The starting design is an antibody Fv modelled against citrate lyase holo-[acyl-carrier protein] synthase from Enterococcus asini. Structures and binding outcomes here all come from computation, not experiment.

Target: MSSQVFQGTPVGLSEMLQVREERAKIQGELLATQPDGALLSVTLNIPGPVKTSPMIQEVFCQVKERLLDVLTTPQPLATLSRNLVTGNEFYALFALSPEVLKGRMMTFETEYPLGRLLDLDVVFLKEGKLTGISRQDLGAAPRKCLLCGQEAKACGRSRRHSVAELQEHITTLIERNQQDG

Starting design, numbered sequentially along each chain: VH: QVQLPESGPRLVKPSETLSLTCSVSGESSIYSFGSVTWIRQHPGKGLEWIGNINYSGTTYYSPSLKTRLTISIDTSKNQFYLRLNSATAADTAVYYCARADNSNFQVVYNGGAMDVWGQGTTVTVSS VL: DIVMTQSPLSLPVTPGEPASISCRSSQSRLKSKVRVILDWYLQKPGQSPQLLIYLNFLRASGVPDRFSGSGSGTYFTLKISRVEAEDVGVYYCMQSGYSTATFGQGTKVEIK

Folding the sequences together gives this model.
């Protein structure tokens, strides 16, 4: 059965490097409007050159709705969504400490069925510099591998899983989530 | 695609209330912090920001119009309303409603990034 | 109240040449380090305004890359690297903060 999840336009390294620079600039501009706040920056962790498709876009829309449902106290001061060939992006600016926002996002990642696909970055300004907050900054365990439950860093080092294997697993997760509603 | 037609009486007598409706259609999802902005343009002049309302009902008004201005929403009809009391000839203008398209981007600083605009409706205030 | 001042107010251009429009805030809305967000709009003759630039530097969908925005704090610039005949109209900046927004007075761009 061919996967519709990965039916999209492939992108190369040049486009990905360019968009990463632009994402950092977006984060800086949003945080400059609330320098003592925190910014949620959301992407999907999609292996391979196809970063989005109609099915991936639908999943991302559901992710945004679920995030906004749980992030109501306080509501975001600003949000931005971009649907690019390099991947879907969502940003939400909060008048919260980075630690509180990161803690909430680690909980969301654990409780949401597709949480393992999410890249939920929390960034803030430290002495005027764009700074990320990590799980280690809060004393939490490292992220686990998508496929096997081992530590993601260790699993990646061993090259245990191919891109095609990861894509097949992601396809299964997405299809199962749509069936369960 | 999202459309924002403005409607209402084109002629208003001095001292009466200027009332306009912005009807939103073609929209597939709505967030509680989505918003609609009202803008006007006097004959031969530039754009003037009037005010903004989000879907939760929070409003922001231009200080120069604040005492006469009411912006409201009916979420069941997906309609936004502008009321400007005690109209004078100085309120003669083209009135627009505008918003960010929720599917592309949304920057919620008083309805910035307005990439969807109505066609505008001319209101004349005269006897 | 914040006043947004555009310069120049009238900008005659020759197609193929660069153009630049500036927008300056009279003051920050807050005494703190908080910056405002700046958008740029174009109103072509007989049309509703259209978004060109948002969040200081991002191009709206369908806007050609000859348009660029830059600046921060109280001073912002829109640049057109090579003006085309279709670029005529009135350009407006708009600042926004948490409570209110303000348009600049406009810059009329026309062919010499």
């Amino acid at each position: 059965m061919s996967s519709q999840v990965f039916q999209g336009t492939p992108v190369g390294l040049s486009e990905m490097l360019q968009v990463r620079e632009e994402r950092a600039k977006i984060q800086g501009e949003l945080l400059a409007t609330q320098p003592d706040g925190a910014l949620l920056s959301v992407t999907l962790n999609i292996p391979g050159p196809v970063k989005t498709s109609p099915m991936i876009q639908e999943v991302f829309c559901q992710v945004k709705e679920r995030l906004l449902d749980v992030l109501t106290t306080p509501q975001p001061l600003a949000t931005l969504s971009r649907n690019l060939v390099t991947g879907n992006e969502f940003y939400a600016l909060f008048a919260l400490s980075p630690e509180v926002l990161k803690g909430r996002m680690m909980t969301f990642e654990t409780e949401y069925p597709l949480g393992r696909l999410l890249d939920l970055d929390v960034v803030f300004l430290k002495e005027g510099k764009l700074t990320g907050i990590s799980r280690q900054d809060l004393g939490a365990a490292p992220r686990k591998c998508l496929l096997c439950g081992q530590e993601a860093k260790a699993c990646g080092r061993s090259r245990r899983h191919s891109v095609a294997e990861l894509q097949e697993h992601i396809t299964t997760l997405i299809e199962r989530n749509q069936q369960d509603g | 695609q999202v459309q924002l037609p403005e409607s209402g009486p084109r002629l208003v007598k001095p001292s009466e209330t200027l009332s306009l409706t912005c009807s939103v259609s073609g929209e597939s999802s709505i967030y509680s912090f989505g918003s609609v902005t009202w803008i006007r343009q006097h004959p031969g002049k530039g754009l003037e920001w009037i005010g903004n309302i989000n879907y939760s009902g929070t409003t922001y008004y231009s200080p120069s119009l604040k005492t006469r201005l009411t912006i409201s929403i009916d979420t069941s009809k997906n309609q936004f309303y502008l009321r400007l009391n005690s109209a004078t000839a100085a309120d003669t203008a083209v009135y627009y409603c505008a918003r960010a398209d929720n599917s592309n981007f949304q920057v919620v600083y008083n309805g910035g990034a307005m990439d969807v605009w109505g066609q505008g409706t001319t209101v004349t205030v005269s006897s | 109240d914040i006043v947004m001042t555009q310069s120049p107010l009238s900008l005659p251009v020759t197609p193929g040449e660069p153009a630049s429009i500036s927008c300056r805030s009279s003051q920050s809305r807050l005494k703190s380090k908080v910056r405002v967000i700046l958008d740029w709009y174009l109103q072509k003759p007989g049309q509703s305004p259209q978004l060109l630039i948002y969040l200081n530097f991002l191009r709206a969908s369908g806007v050609p890359d000859r348009f660029s925005g830059s600046g921060s704090g109280t001073y912002f610039t829109l640049k057109i690297s090579r003006v085309e005949a279709e670029d005529v109209g009135v350009y407006y900046c708009m600042q926004s903060g948490y409570s209110t927004a303000t348009f600049g007075q406009g810059t009329k761009v026309e062919i010499k």

The light-chain CDR-L1 and CDR-L2 loops cover a target helix from Glu22 to Thr33, with light-chain Arg35 and Asn56 both engaging its Glu29. The heavy-chain CDR-H3 loop runs along the target strand from Leu77 to Arg82, hydrogen bonding to its backbone. Each round mutates the parent, the best design so far.

The first round puts glutamine in place of light-chain Val34, which rests on the target's Thr33, and tryptophan in place of light-chain Leu55, which lies against the target's Ile26, Glu29 and Leu30. Seemingly, this variant's predicted affinity is far lower than the parent's. No reliable pose emerges. Tryptophan may be too bulky against the helix, although glutamine could also be responsible.

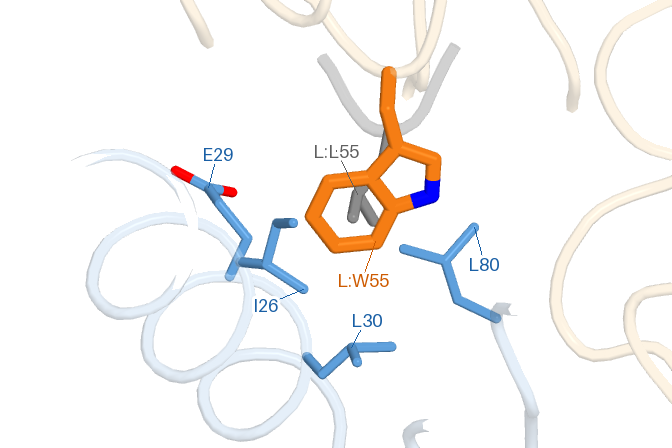
Tryptophan (orange) in place of light-chain Leu55 (gray), with the target's Ile26, Glu29, Leu30 and Leu80 (blue). Dashes in these pictures mark polar contacts in a single prediction; a bond that most other predictions lack is treated as absent in the text.

Next come leucine in place of heavy-chain Asn104, which grazes the target's Ser81 to Asn83, and asparagine in place of light-chain Lys33, which grazes its Ala32. The short version: likely better binding, so this becomes the parent. Heavy-chain Leu104 and Val108 gain backbone hydrogen bonds to the target's Ser81 and Leu77, while heavy-chain Val107 loses its bond to Thr79. Light-chain Asn33 remains peripheral. The loop may pair better with the strand, but neither mutation can be credited alone.

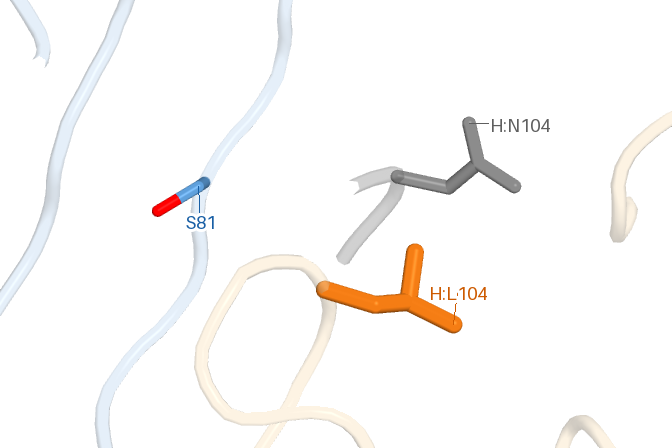
Leucine in place of heavy-chain Asn104, beside the target's Ser81.

The third round tries tyrosine in place of heavy-chain Asn102, at the strand's margin, and arginine in place of backbone-bonded heavy-chain Leu104. It adds tyrosine in place of light-chain Phe57, which covers the target's Glu22, Lys25, Ile26 and Glu29, and proline in place of light-chain Leu58, which meets its Ile26 and Leu80. With these mutations, the predicted interaction is severely undermined. The variant has no trustworthy pose. Proline restricts the backbone and might distort CDR-L2.

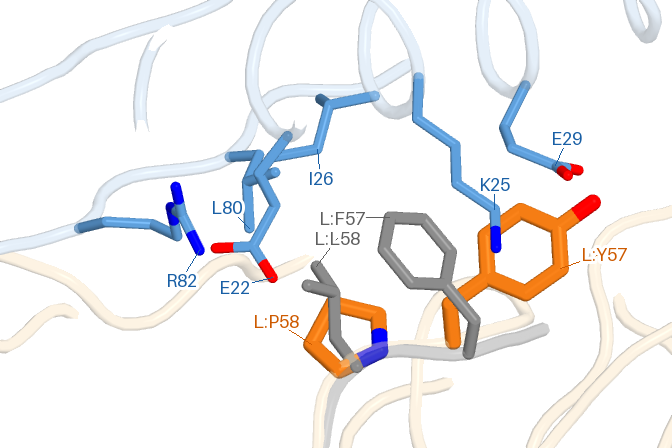
Tyrosine and proline in place of light-chain Phe57 and Leu58, overlaid near the target's Lys25, Ile26, Glu29 and Leu80.

Round four places phenylalanine in place of heavy-chain Val107, which skims the target's Leu77 and Ala78, and glycine in place of light-chain Ser32, which has no lasting contact. The pair is classed as affinity-reducing in the prediction. The new ring settles on the target's Thr33 and Ala78, but light-chain Arg35 loses its backbone bond to Ala32. Either added bulk or glycine's flexibility could unsettle CDR-L1.

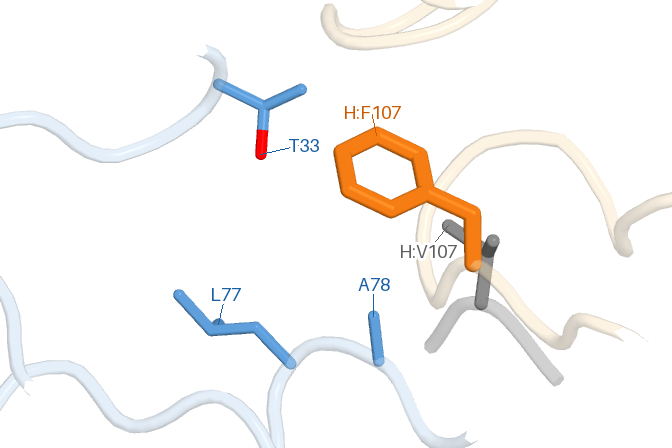
Phenylalanine in place of heavy-chain Val107, with the target's Thr33, Leu77 and Ala78.

Round five introduces glutamine in place of heavy-chain Val108, which lies on the target's Leu77. The light chain takes lysine in place of peripheral Asn33, glycine in place of Ile37, which rests on the target's Thr33, and tyrosine in place of helix-covering Phe57. Predicted target engagement is greatly reduced relative to the parent. No dependable pose is found. Glutamine and glycine both give up nonpolar surface, a possible cause.

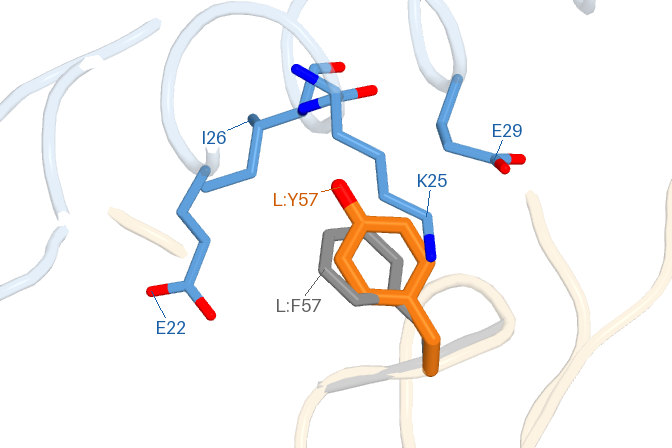
Tyrosine in place of light-chain Phe57, overlaid near the target's Glu22, Lys25, Ile26 and Glu29.

The sixth round uses tyrosine in place of heavy-chain Ser103 and tryptophan in place of heavy-chain Val107, both in slight contact with the target. It adds leucine in place of light-chain Arg35, the salt-bridge partner of the target's Glu29, and glutamine in place of light-chain Phe57 on the helix. Affinity appears much lower than the parent's in the model. The pose is unresolved. Leucine cannot pair with glutamate's charge, though the other mutations may matter too.

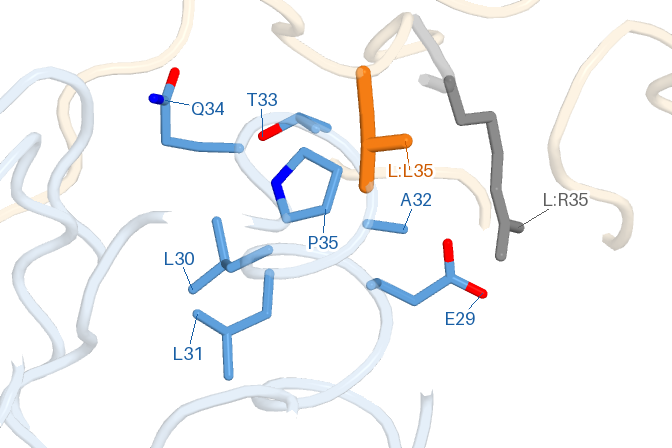
Leucine in place of light-chain Arg35, overlaid near the target's Glu29 to Pro35.

Round seven has phenylalanine in place of heavy-chain Val108 on the strand. The light chain receives methionine in place of Asn56, which hydrogen bonds to the target's Glu29, and isoleucine in place of both Phe57 and Leu58, which share its Ile26. In short, binding is likely worse. Most contacts survive, but light-chain Met56 cannot make the hydrogen bond and Ile57 no longer reaches the target's Glu22. Those losses may outweigh a new bond between heavy-chain Ser103 and the target's Ser81.

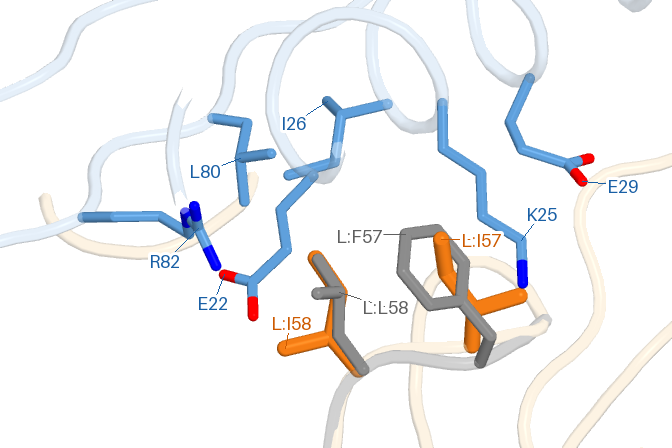
Isoleucine in place of light-chain Phe57 and Leu58, with the target's Glu22, Lys25, Ile26, Glu29 and Leu80.

In round eight, the heavy chain takes lysine in place of noncontacting Tyr60, isoleucine in place of Phe105, which lies on the target's Leu30 and Leu80, and tryptophan in place of Gln106, backbone-bonded to its Thr79. The light chain takes arginine in place of Val34, now resting on the target's Pro35. Through these mutations the modelled interaction is reinforced, and the variant becomes the parent. Heavy-chain Trp106 keeps the backbone bond and spreads over the target's Pro76, Ala78 and Thr79. Light-chain Arg34 retains Pro35 and hydrogen bonds to the target's Gln34. The broad ring and added bond plausibly offset weaker packing around Leu80, where heavy-chain Ile105 makes only glancing contact, but no mutation is tested alone.

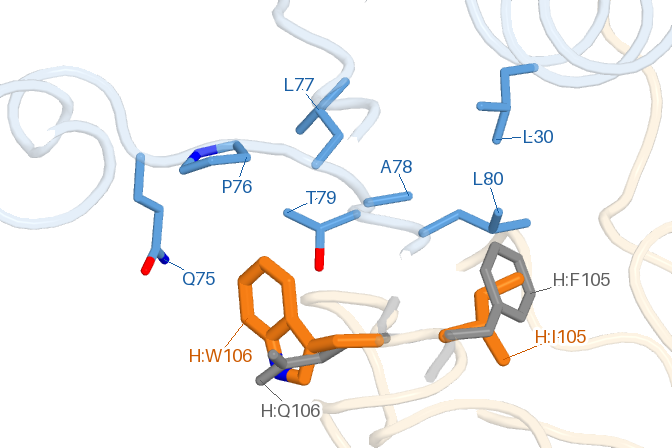
Tryptophan and isoleucine in place of heavy-chain Gln106 and Phe105, with the target's Leu30 and Gln75 to Leu80.

Round nine changes only the light chain: glutamine in place of Arg34, bonded to the target's Gln34, and, along the helix, isoleucine in place of Leu55, lysine in place of Asn56 and threonine in place of Phe57. The prediction classes this set as strongly affinity-reducing. Light-chain Lys56 forms a salt bridge with the target's Glu29, yet Gln34 disengages, Ile55 loses the target's Leu30 and Thr57 only brushes its Lys25. The pose shifts and backbone bonds to the strand break. One new charge pair apparently cannot replace so much fit.

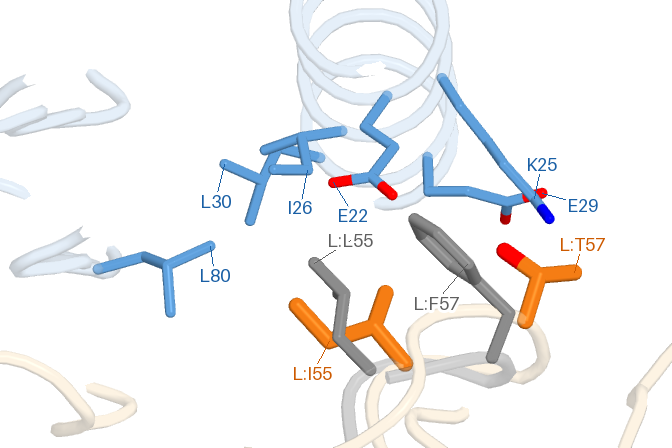
Isoleucine and threonine in place of light-chain Leu55 and Phe57, with the target's Lys25, Ile26, Glu29 and Leu30.

The tenth round puts threonine in place of heavy-chain Ser103 and leucine in place of both heavy-chain Val107 and Tyr109, all now skimming the strand. Asparagine goes in place of light-chain Leu55, which sits on the target's Glu29 and Leu30. Computed engagement falls far below the parent's. Heavy-chain Leu107 gains packing on the target's Ala78, but light-chain Asn55 hardly meets the helix and Arg35 loses its salt bridge. A polar amide probably substitutes poorly for leucine here.

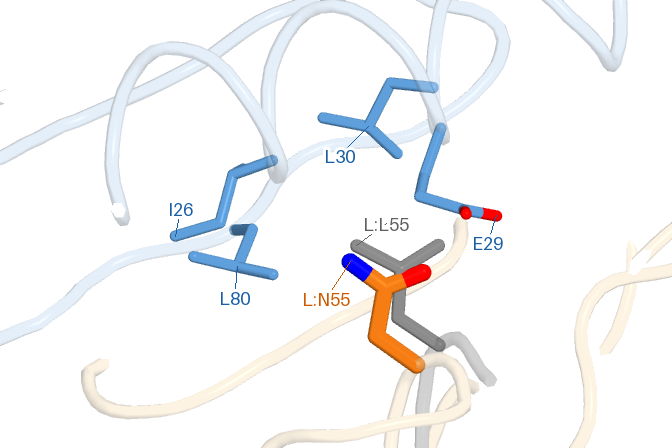
Asparagine in place of light-chain Leu55, with the target's Ile26, Glu29, Leu30 and Leu80.

Round eleven pairs glycine in place of heavy-chain Val107, beside the strand, with valine in place of light-chain Leu55 on the helix. Predicted affinity seems far lower than the parent's. Light-chain Val55 loses the target's Leu30, and heavy-chain Leu104 loses its bond to Ser81. Valine may be too short, while glycine may loosen CDR-H3.

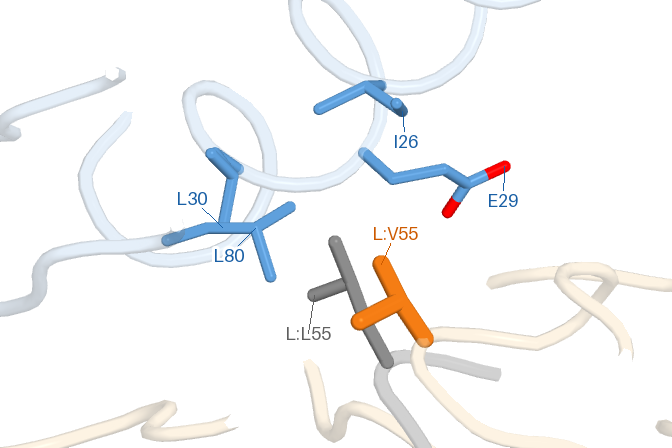
Valine in place of light-chain Leu55, with the target's Ile26, Glu29, Leu30 and Leu80.

The twelfth round brings phenylalanine in place of heavy-chain Leu104, bonded to the target's Ser81, and histidine in place of light-chain Phe57, lying on its Lys25, Ile26 and Glu29. The upshot is likely much worse binding. No convincing pose results, so contacts cannot explain it. Histidine's smaller, more polar ring may suit Ile26 poorly.

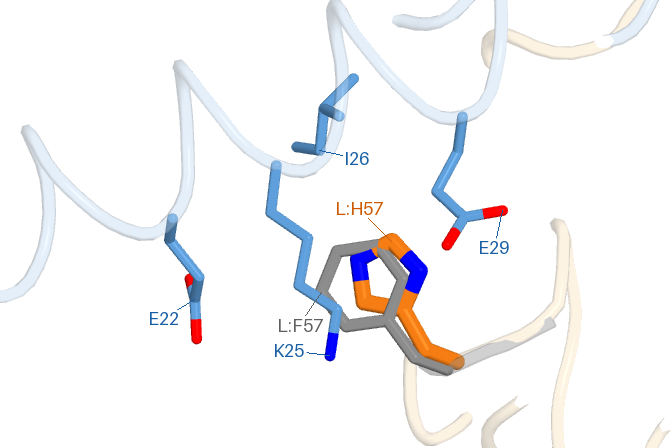
Histidine in place of light-chain Phe57, overlaid near the target's Glu22, Lys25, Ile26 and Glu29.

Round thirteen sets leucine in place of light-chain Arg34, which holds the target's Gln34 and Pro35, and proline in place of light-chain Tyr54, a framework residue grazing its Leu80. These mutations badly weaken the predicted interaction. Light-chain Leu34 only brushes the target's Thr33, Pro54 makes no stable contact, and the pose moves, breaking backbone bonds to the target's Thr79 and Ser81. Losing arginine's hydrogen bond or distorting the base of CDR-L2 could be responsible.

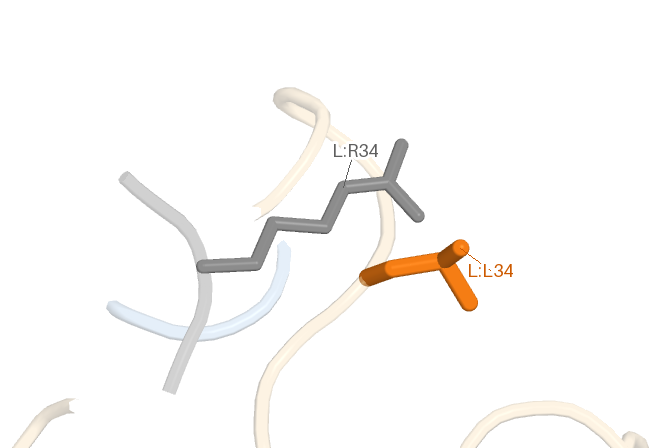
Leucine in place of light-chain Arg34, with no target residue near enough to be drawn.

Round fourteen tests asparagine in place of heavy-chain Ile105, which skims the target's Thr79 and Leu80, and tryptophan in place of heavy-chain Val108, which touches its Gln75 and pairs with Leu77. The predicted class is affinity-reducing. Heavy-chain Asn105 stays marginal, while Trp108 rests on Leu77 but loses the backbone bond and the Gln75 contact. The bulkier side chain may disturb the loop's alignment with the strand.

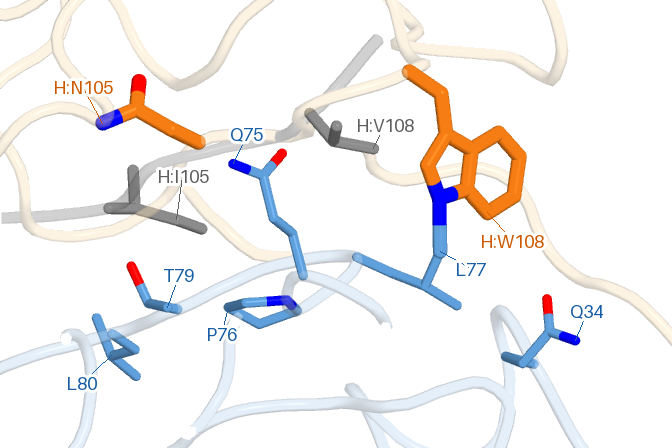
Tryptophan and asparagine in place of heavy-chain Val108 and Ile105, with the target's Gln75, Leu77, Thr79 and Leu80.

The best design is the round-eight variant, predicted to bind far better than the start through a confidently modelled interface. It carries heavy-chain Lys60, Leu104, Ile105 and Trp106, and light-chain Asn33 and Arg34.

Final design: VH: QVQLPESGPRLVKPSETLSLTCSVSGESSIYSFGSVTWIRQHPGKGLEWIGNINYSGTTKYSPSLKTRLTISIDTSKNQFYLRLNSATAADTAVYYCARADNSLIWVVYNGGAMDVWGQGTTVTVSS VL: DIVMTQSPLSLPVTPGEPASISCRSSQSRLKSNRRVILDWYLQKPGQSPQLLIYLNFLRASGVPDRFSGSGSGTYFTLKISRVEAEDVGVYYCMQSGYSTATFGQGTKVEIK

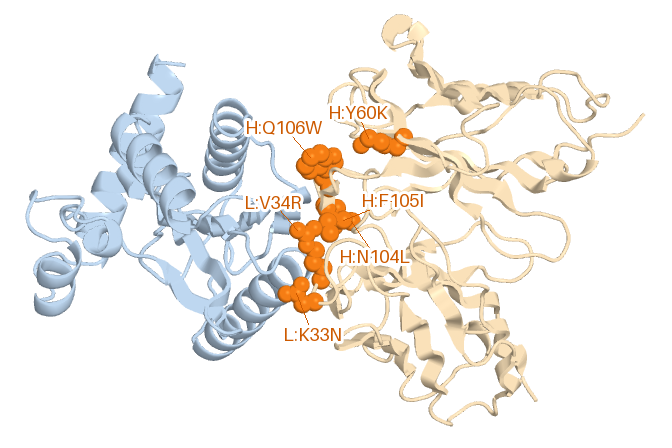
The final complex, with the target pale blue, the binder pale orange and side chains that differ from the start as orange spheres.

The predictions favor a binder that holds the strand and helix together, although grouped mutations leave each individual preference an inference. On the strand, they favor backbone pairing of heavy-chain Leu104, Trp106 and Val108 with the target's Ser81, Thr79 and Leu77, with a broad aromatic ring at 106 and compact valines at 107 and 108. On the helix, they favor nonpolar light-chain Ile37, Leu55, Phe57 and Leu58 covering the target's Ile26, Leu30 and Thr33. Light-chain Arg35 and Asn56 supply the charge and hydrogen bond that suit the target's Glu29, while Arg34 reaches its Gln34 and Pro35. They argue against replacing light-chain Leu55 or Phe57, even with similar residues, against proline in or beside CDR-L2, and against extra bulk that comes at the cost of backbone hydrogen bonds.